# Side-chain requirements of a minibinder against a bacterial four-helix bundle protein

Target, a bacterial four-helix bundle protein: MTITKIKNFTDLEAWQEAHKLVLLVYQVTKKYPREERFSLVDQTRRCTISISSNIAEGFSRHGIKEKIQFYYVAKGSLTELQNQLLVAKDIGYIKPSTFEQITAQSITVHKLINGLIRSLNTRYKLPNTK

Starting minibinder, 66 residues: DEFRLESIDFENFEPAGLAEAHERFRAQGGSTDEFAEYVDTQLQSEDDLLQAIIVIGQFFAEEDNV

In silico complex, binder last:
Amino acid sequence: MTITKIKNFTDLEAWQEAHKLVLLVYQVTKKYPREERFSLVDQTRRCTISISSNIAEGFSRHGIKEKIQFYYVAKGSLTELQNQLLVAKDIGYIKPSTFEQITAQSITVHKLINGLIRSLNTRYKLPNTK
Amino acid sequence: DEFRLESIDFENFEPAGLAEAHERFRAQGGSTDEFAEYVDTQLQSEDDLLQAIIVIGQFFAEEDNV
């Protein structure tokens, strides 16, 4: 355990792993056919960036309810990415081994977002900071 | 009732201490949910509470079997 205080969204493990996921998606989608540039490539990259974007925004919001809402949006974007990766695998754009690598990273991000939501819900269940 | 977290100094809270305390709490049979609730009742500073929420979120993530 190395962090004594978390001061910026870049200190969040959820963001760090989501950022790695963004970089993986950019790396993989470079190999897609050129006809997909403004279709599957564009759509996949946008939903992936949305994951880390919503984690960052959730961090900066003050209200616990607001934080949870942004983290849920990040989860939705993660599911959208998982759908598009399945499409890409099934139409032959990515190798099974590459699909497994990205999927493993997406599961790591999923667990971290869920952990934040669960921890926030513990606080939300208690009387609001009255 | 016997899951006291004596190793945590809640008056001079350092989030880095949560991992060792959590490990001992789990070894005594406590759940991460119970740990989170206990820590939440002990901290009064809003900044300390946010730090604890984030660190405990990582504990939940480690236990998740998604």

The site combines the target's N-terminal loop with a helical surface where hydrophobic residues lie among lysines and arginines. From binder helix 3, Gln51 hydrogen-bonds to the backbone of target Ile6, Ile54 rests against target Ile6, Leu12 and Phe59, and Ile53, Phe60 and Ala61 follow the target helix from Lys111 to Arg123. From binder helix 2, Asp33 and Asp40 form salt bridges with target Arg118 and Arg123, respectively.

All structures and binding effects here, however plausible, are computed rather than measured. Each candidate is made from the best design so far, and mutations are always in the binder.

## Helix 3, the C-terminal loop and the periphery

In predicted binding, glutamate in place of Ala61 is a large step backward from the starting design. The alanine, in helix 3, sits against target Lys111 and Leu112, whereas the mutant cannot be placed reliably on the target. A larger, charged group probably fits poorly beside that leucine.

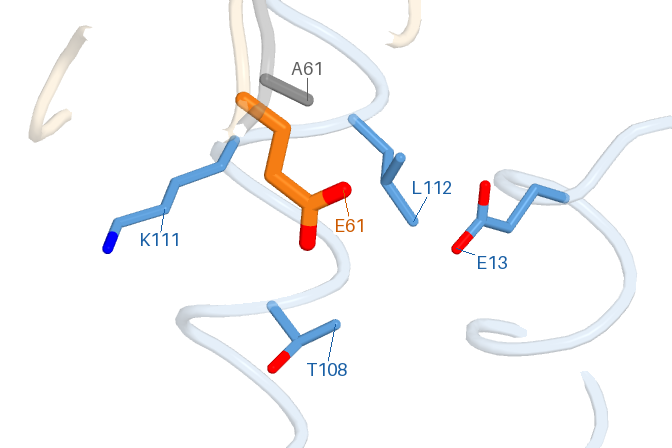
Glutamate (orange) in place of Ala61 (gray) is shown with target Glu13, Thr108, Lys111 and Leu112 (blue). The close-ups each come from a single predicted structure, whose polar contacts are dashed; a bond that most other predictions lack is treated as absent in the text.

Serine in place of Ala36, with tyrosines in place of Leu49 and Asp64, shifts modelled binding unfavorably. Ser36 adds a hydrogen bond to target Thr122, and Tyr49 lies against target Ile64 and Arg123. In the C-terminal loop, Tyr64 meets target Lys111 and Asn114 but loses the backbone hydrogen bond to Lys111. The added contacts bring no net benefit.

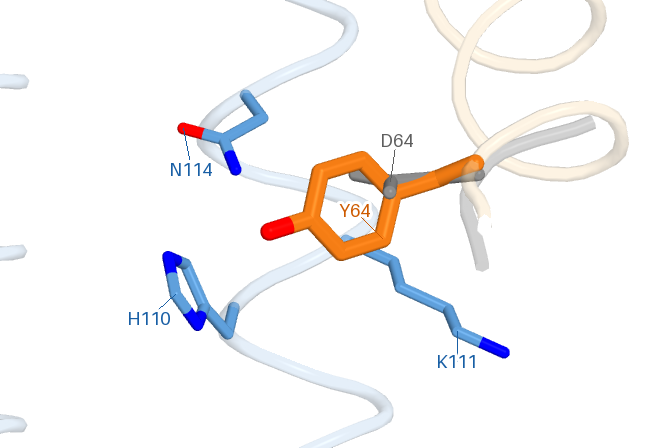
Tyrosine in place of Asp64 is shown with target His110, Lys111 and Asn114.

Serine in place of Pro15, leucine in place of Ala16 and glutamine in place of Asp64 give a worse predicted binder. In helix 1, Ser15 gives up the proline's contact with target Lys5, and Leu16 finds no lasting partner. Gln64 hydrogen-bonds to target Asn114 and the Lys111 backbone, which may not repay the lost packing and negative charge.

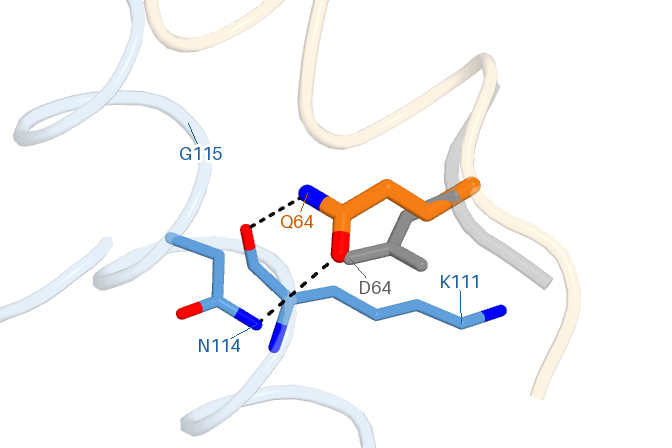
Glutamine in place of Asp64 is shown with target Lys111, Asn114 and Gly115.

In computed binding, leucine in place of His22, valine in place of Glu37 and lysine in place of Gln58 improve on the starting design, and all are carried forward. Lys58 turns a marginal contact with target Glu13 into a salt bridge, and binder Asp64 gains a hydrogen bond to target Asn114. Residue 22 stays off the interface, and Val37 only grazes target Thr122. The new charge pair is a plausible cause, although it is not tested alone.

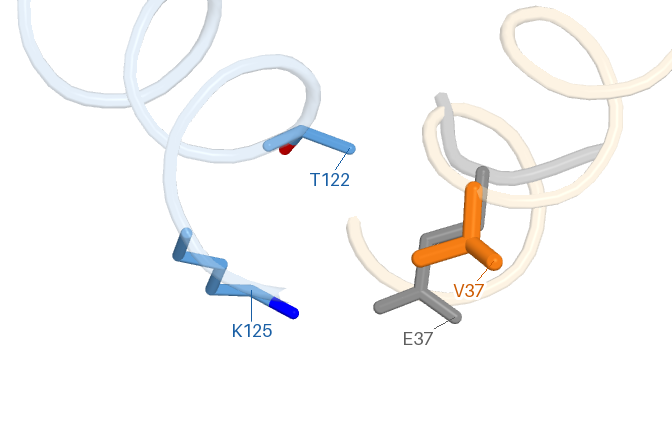
Valine in place of Glu37 is shown with target Thr122 and Lys125.

Isoleucine in place of Gln51, histidine in place of Gly57 and glutamate in place of Asp64, introduced into the best design so far, sharply weaken predicted binding. No dependable bound arrangement emerges. Isoleucine lacks the amide that suits Gln51 to the target's Ile6 backbone, and histidine may crowd target Gly115, Leu116 and Ser119, which the glycine just brushes.

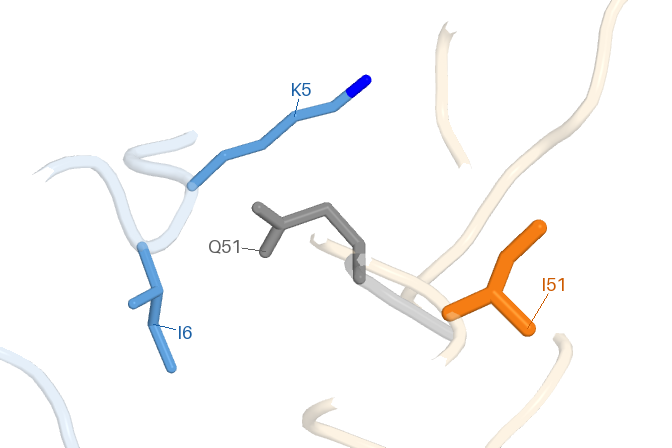
Isoleucine in place of Gln51 is overlaid on the earlier pose, with target Lys5 and Ile6.

Glutamate in place of Pro15, isoleucine in place of Ala36 and tyrosine in place of Ile56 yield a much worse modelled binder. Residue 15 loses target Lys5, Ile36 stays against target Thr122, and Tyr56 makes only glancing contacts. Binder Asp40 gains target Leu126, but the Asp33 salt bridge to target Arg118 disappears, perhaps because the added bulk displaces helix 2.

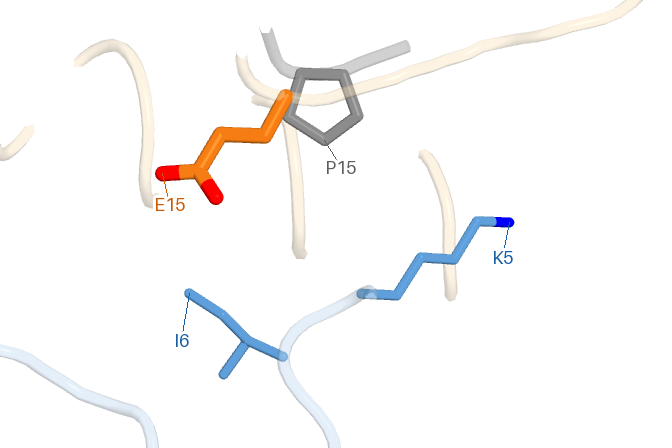
Glutamate in place of Pro15 is shown with target Lys5 and Ile6.

For expected binding, tryptophan in place of Pro15, serine in place of Ile53 and histidine in place of Val66 are a major setback. Trp15 covers target Ile3 and Lys5, while His66 leaves target His110 and Lys111. Ser53 keeps the backbone hydrogen bond to target Ser119 and bonds to Arg123, but no longer reaches target Leu120. Uncovering that hydrophobic side chain may be costly.

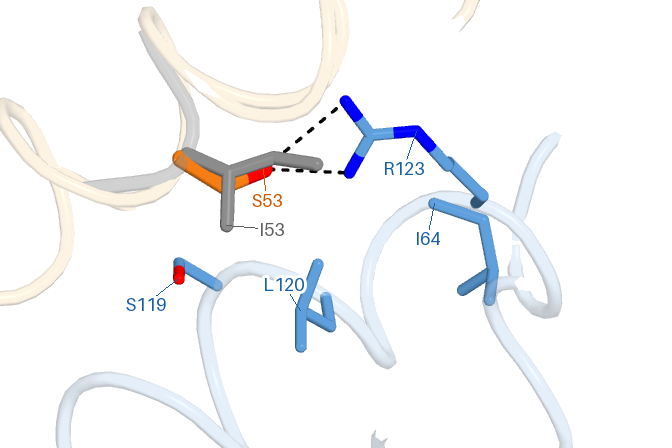
Serine in place of Ile53 is shown with target Ile64, Ser119, Leu120 and Arg123.

Glutamine in place of Ile56, valine in place of Phe60 and aspartate in place of Ala61 shift computed binding steeply downward, leaving the complex poorly defined. Ile56 is marginal to the interface, but the Phe60 ring spans target Gly115, Arg118 and Ser119, probably too broad a surface for valine. Aspartate, like the earlier glutamate, would bring charge beside target Leu112.

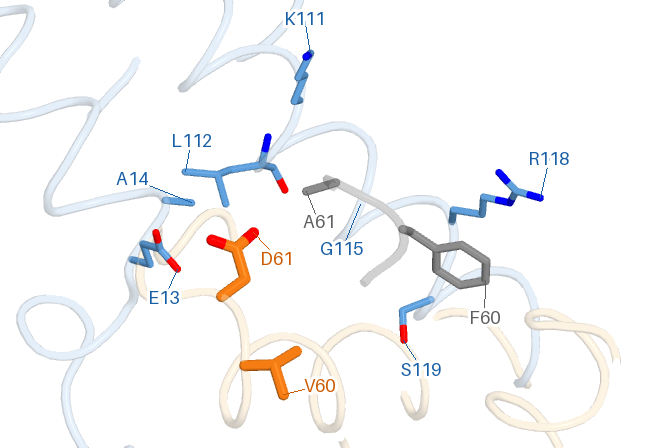
Valine in place of Phe60 and aspartate in place of Ala61 are overlaid on the earlier pose, with target Lys111, Leu112, Gly115, Arg118 and Ser119.

## Around target Arg123 and along helix 3

Methionine in place of Leu49 gives essentially no change in predicted binding and is not retained. Either nonpolar side chain lies along target Arg123. The salt bridge from binder Asp48 to target Lys5 disappears, suggesting that it contributes little.

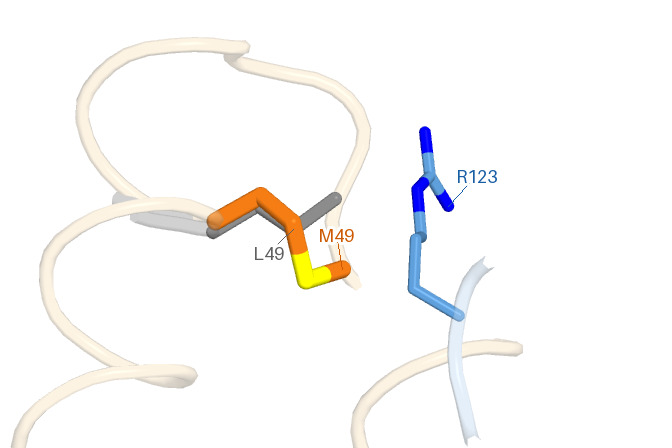
Methionine in place of Leu49 is shown with target Arg123.

In modelled binding, tyrosine in place of Asp40 is an improvement over the best design so far and is carried forward. This helix 2 position trades its salt bridge with target Arg123 for a hydrogen bond to target Ser119 and packing across Thr122, Arg123 and Leu126. Although binder Ala36 draws away from target Thr122, a broad ring with a polar tip appears to suit this patch better than a short acid.

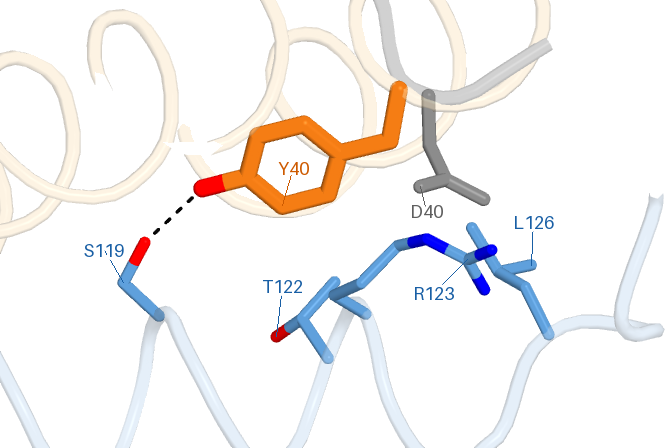
Tyrosine in place of Asp40 is shown with target Ser119, Thr122, Arg123 and Leu126.

Lysine in place of Glu46, asparagine in place of Gln51 and proline in place of Gly57 greatly reduce expected binding. The binder's placement becomes uncertain, and each mutation could contribute. Lysine puts positive charge near target Lys130, asparagine may fall short of the target's Ile6 backbone, and proline tends to distort a helix.

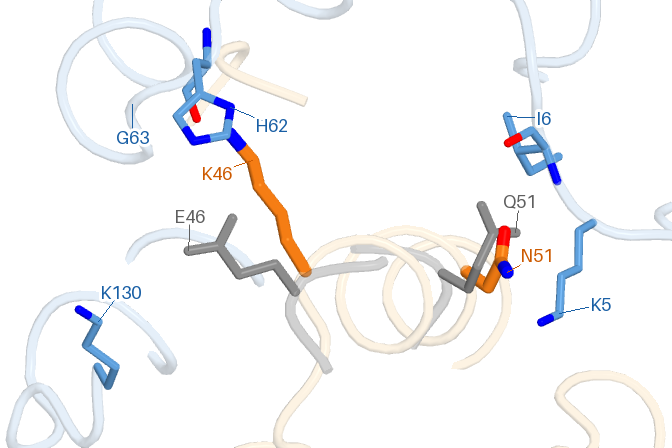
Asparagine in place of Gln51 and lysine in place of Glu46 are overlaid on the earlier pose, with target Lys5, Ile6 and Lys130.

Glutamate in place of Asp64 makes an about equally good predicted binder, so aspartate stays. The longer acid remains against target Lys111 and bonded to Asn114, but loses the backbone hydrogen bond to Lys111. Gains elsewhere, including a salt bridge from binder Glu63 to target Arg118, may compensate. This tolerance points to Ile51 or His57 as the likelier problem in the earlier candidate containing Glu64.

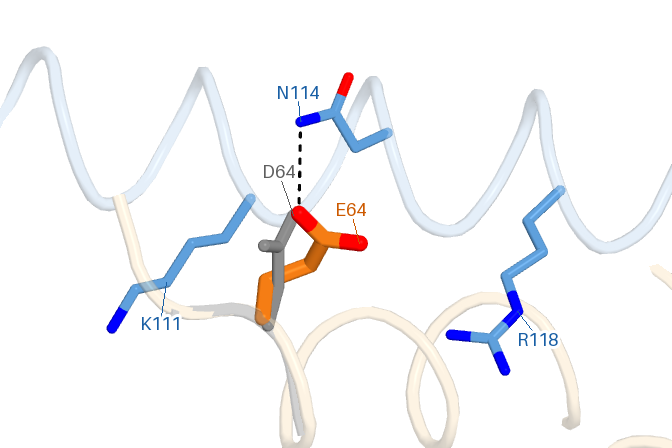
Glutamate in place of Asp64 is shown with target Lys111, Asn114 and Arg118.

In computed binding, serine in place of Tyr40, phenylalanine in place of Ala61 and glutamate in place of Val66 fall far behind the best design so far. Ser40 keeps only target Arg123, and Glu66 disengages. Phe61 adds target Thr108 to its neighbors, yet binder Ile53, Phe60 and Asp64 all shed contacts, as though the ring were wedging helix 3 away.

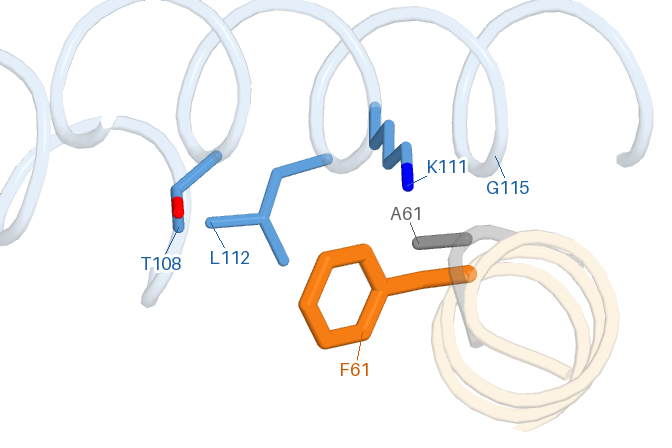
Phenylalanine in place of Ala61 is shown with target Thr108, Lys111, Leu112 and Gly115.

Serine in place of Asp48, methionine in place of Ile54 and isoleucine in place of Gly57 severely impair predicted binding, and no credible complex results. The serine removes a seemingly dispensable salt bridge to target Lys5. More probably, methionine fits less well against target Ile6 and Leu12, or residue 57 lacks room for a side chain.

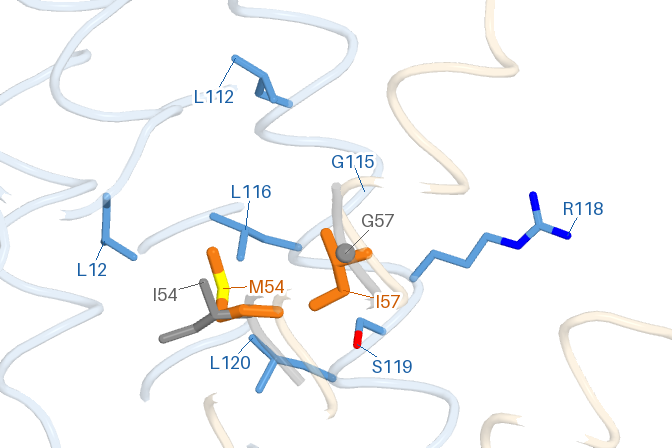
Methionine in place of Ile54 and isoleucine in place of Gly57 are overlaid on the earlier pose, with target Leu12, Gly115, Leu116 and Ser119.

Tyrosine in place of Leu49, now alone, gives a worse modelled binder. Both residues rest on target Arg123, so the contacts do not explain the decline. The mutation may also have burdened the earlier candidate that contained it.

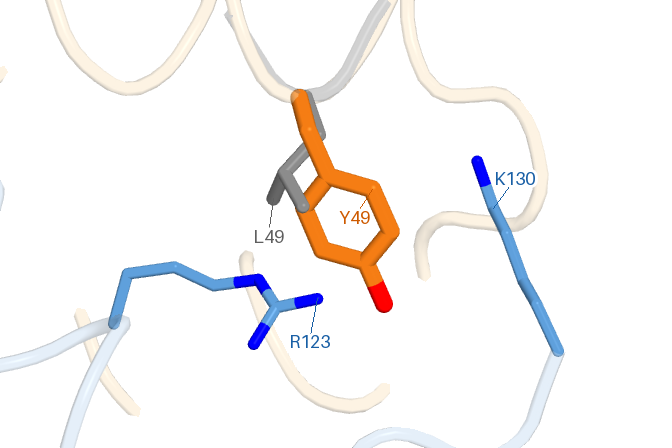
Tyrosine in place of Leu49 is shown with target Arg123 and Lys130.

## The C-terminal tip and the faces of helices 2 and 3

For expected binding, lysine in place of Val66 is neither a clear gain nor a clear loss, and valine stays. Packing against target His110 and Lys111 gives way to faint contact with target Ile107 and Lys111, suggesting that this terminal residue matters little.

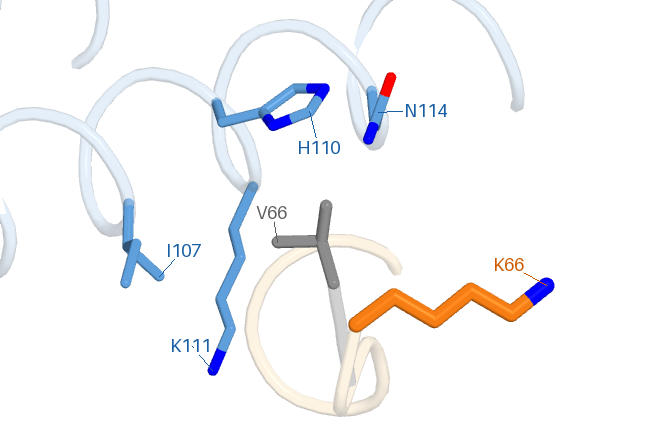
Lysine in place of Val66 is shown with target Ile107, His110, Lys111 and Asn114.

Valine in place of Ala36, glutamate in place of Leu49 and phenylalanine in place of Leu50 lower computed binding drastically. Beforehand, Leu49 lies on target Arg123, while Ala36 and Leu50 skim target Thr122 and Lys67, respectively. With no trustworthy placement for the candidate, the cause remains unresolved.

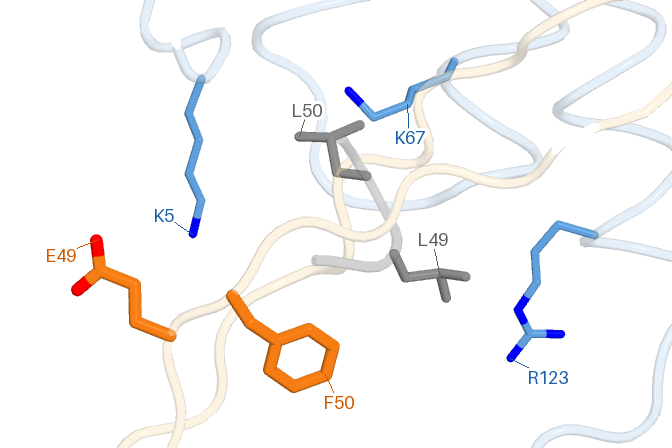
Glutamate in place of Leu49 and phenylalanine in place of Leu50 are overlaid on the earlier pose, with target Lys5, Lys67 and Arg123.

Isoleucine in place of Val37, aspartate in place of Gln51 and tyrosine in place of Lys58 produce a far worse predicted binder. Residue 37 leaves target Leu126, residue 51 releases target Lys5 and Ile6, and the salt bridge to target Glu13 is gone. The binder shifts position, plausibly because these anchors are lost together.

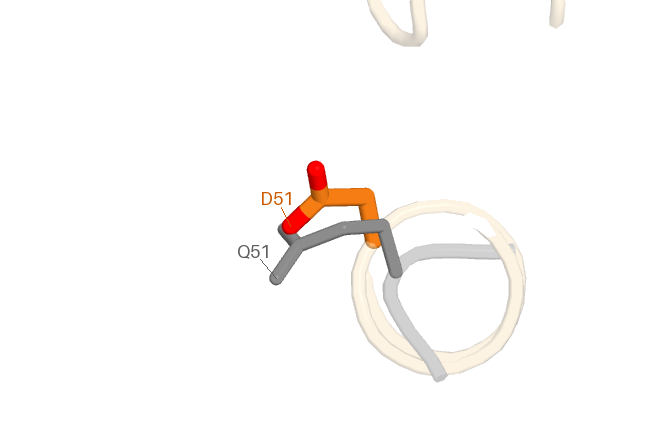
Aspartate in place of Gln51 is shown with the old binder overlaid on the new pose and no target residue near enough to draw.

In modelled binding, aspartate in place of Glu14, leucine in place of Ile53 and tyrosine in place of Phe60 improve on the best design so far, and all are kept. Tyr60 preserves the ring's contacts and adds a hydrogen bond to target Thr122. Leu53 still covers target Leu120 and Arg123 and keeps its backbone bond to Ser119, while loop residue 14 stays off the interface. The new hydroxyl may help, but its effect is not isolated.

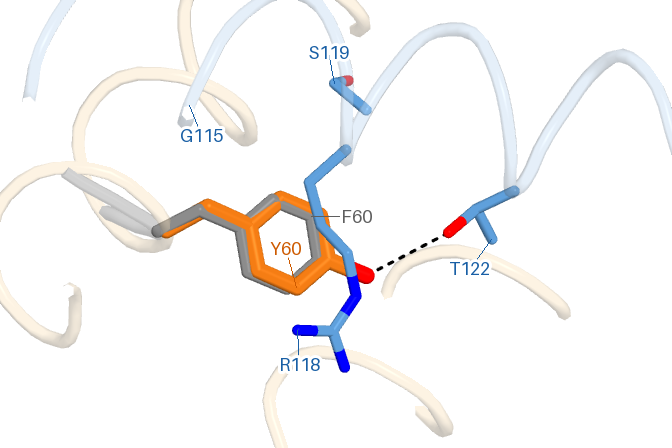
Tyrosine in place of Phe60 is shown with target Gly115, Arg118, Ser119 and Thr122.

## The interface as a whole

Best design overall: DEFRLESIDFENFDPAGLAEALERFRAQGGSTDEFAVYVYTQLQSEDDLLQALIVIGKFYAEEDNV

This binder carries Asp14, Leu22, Val37, Tyr40, Leu53, Lys58 and Tyr60, and is predicted to bind far better than the starting design.

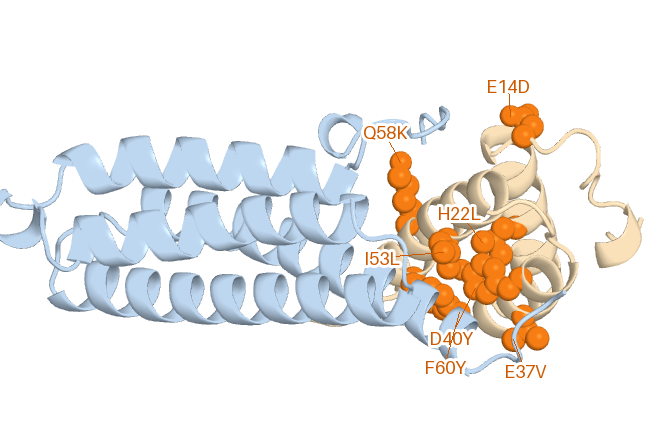
The final complex shows the target in pale blue, the binder in pale orange and the side chains that differ from the start as orange spheres.

The predictions favor a closely seated helix 3, with aliphatic residues at 53, against target Leu120, and at 54, against target Ile6 and Leu12. Around these, they favor glutamine at 51 for the target's Ile6 backbone, lysine at 58 opposite target Glu13, and acids at 33, facing target Arg118, and 64, beside target Lys111 and Asn114. Tyrosines at 40 and 60 combine packing with hydrogen bonds to target Ser119 and Thr122. Only the gain from Tyr40 is isolated, and most other preferences are inferred from grouped mutations or retained contacts.

The predictions also favor keeping Gly57 and Ala61 small. Position 49 accepts leucine or methionine, and position 66 tolerates lysine. The changes to avoid, on the same computed evidence, are bulk or charge at 61, bulk or proline at 57, replacement of Gln51, a small polar residue at 53 and tyrosine at 49.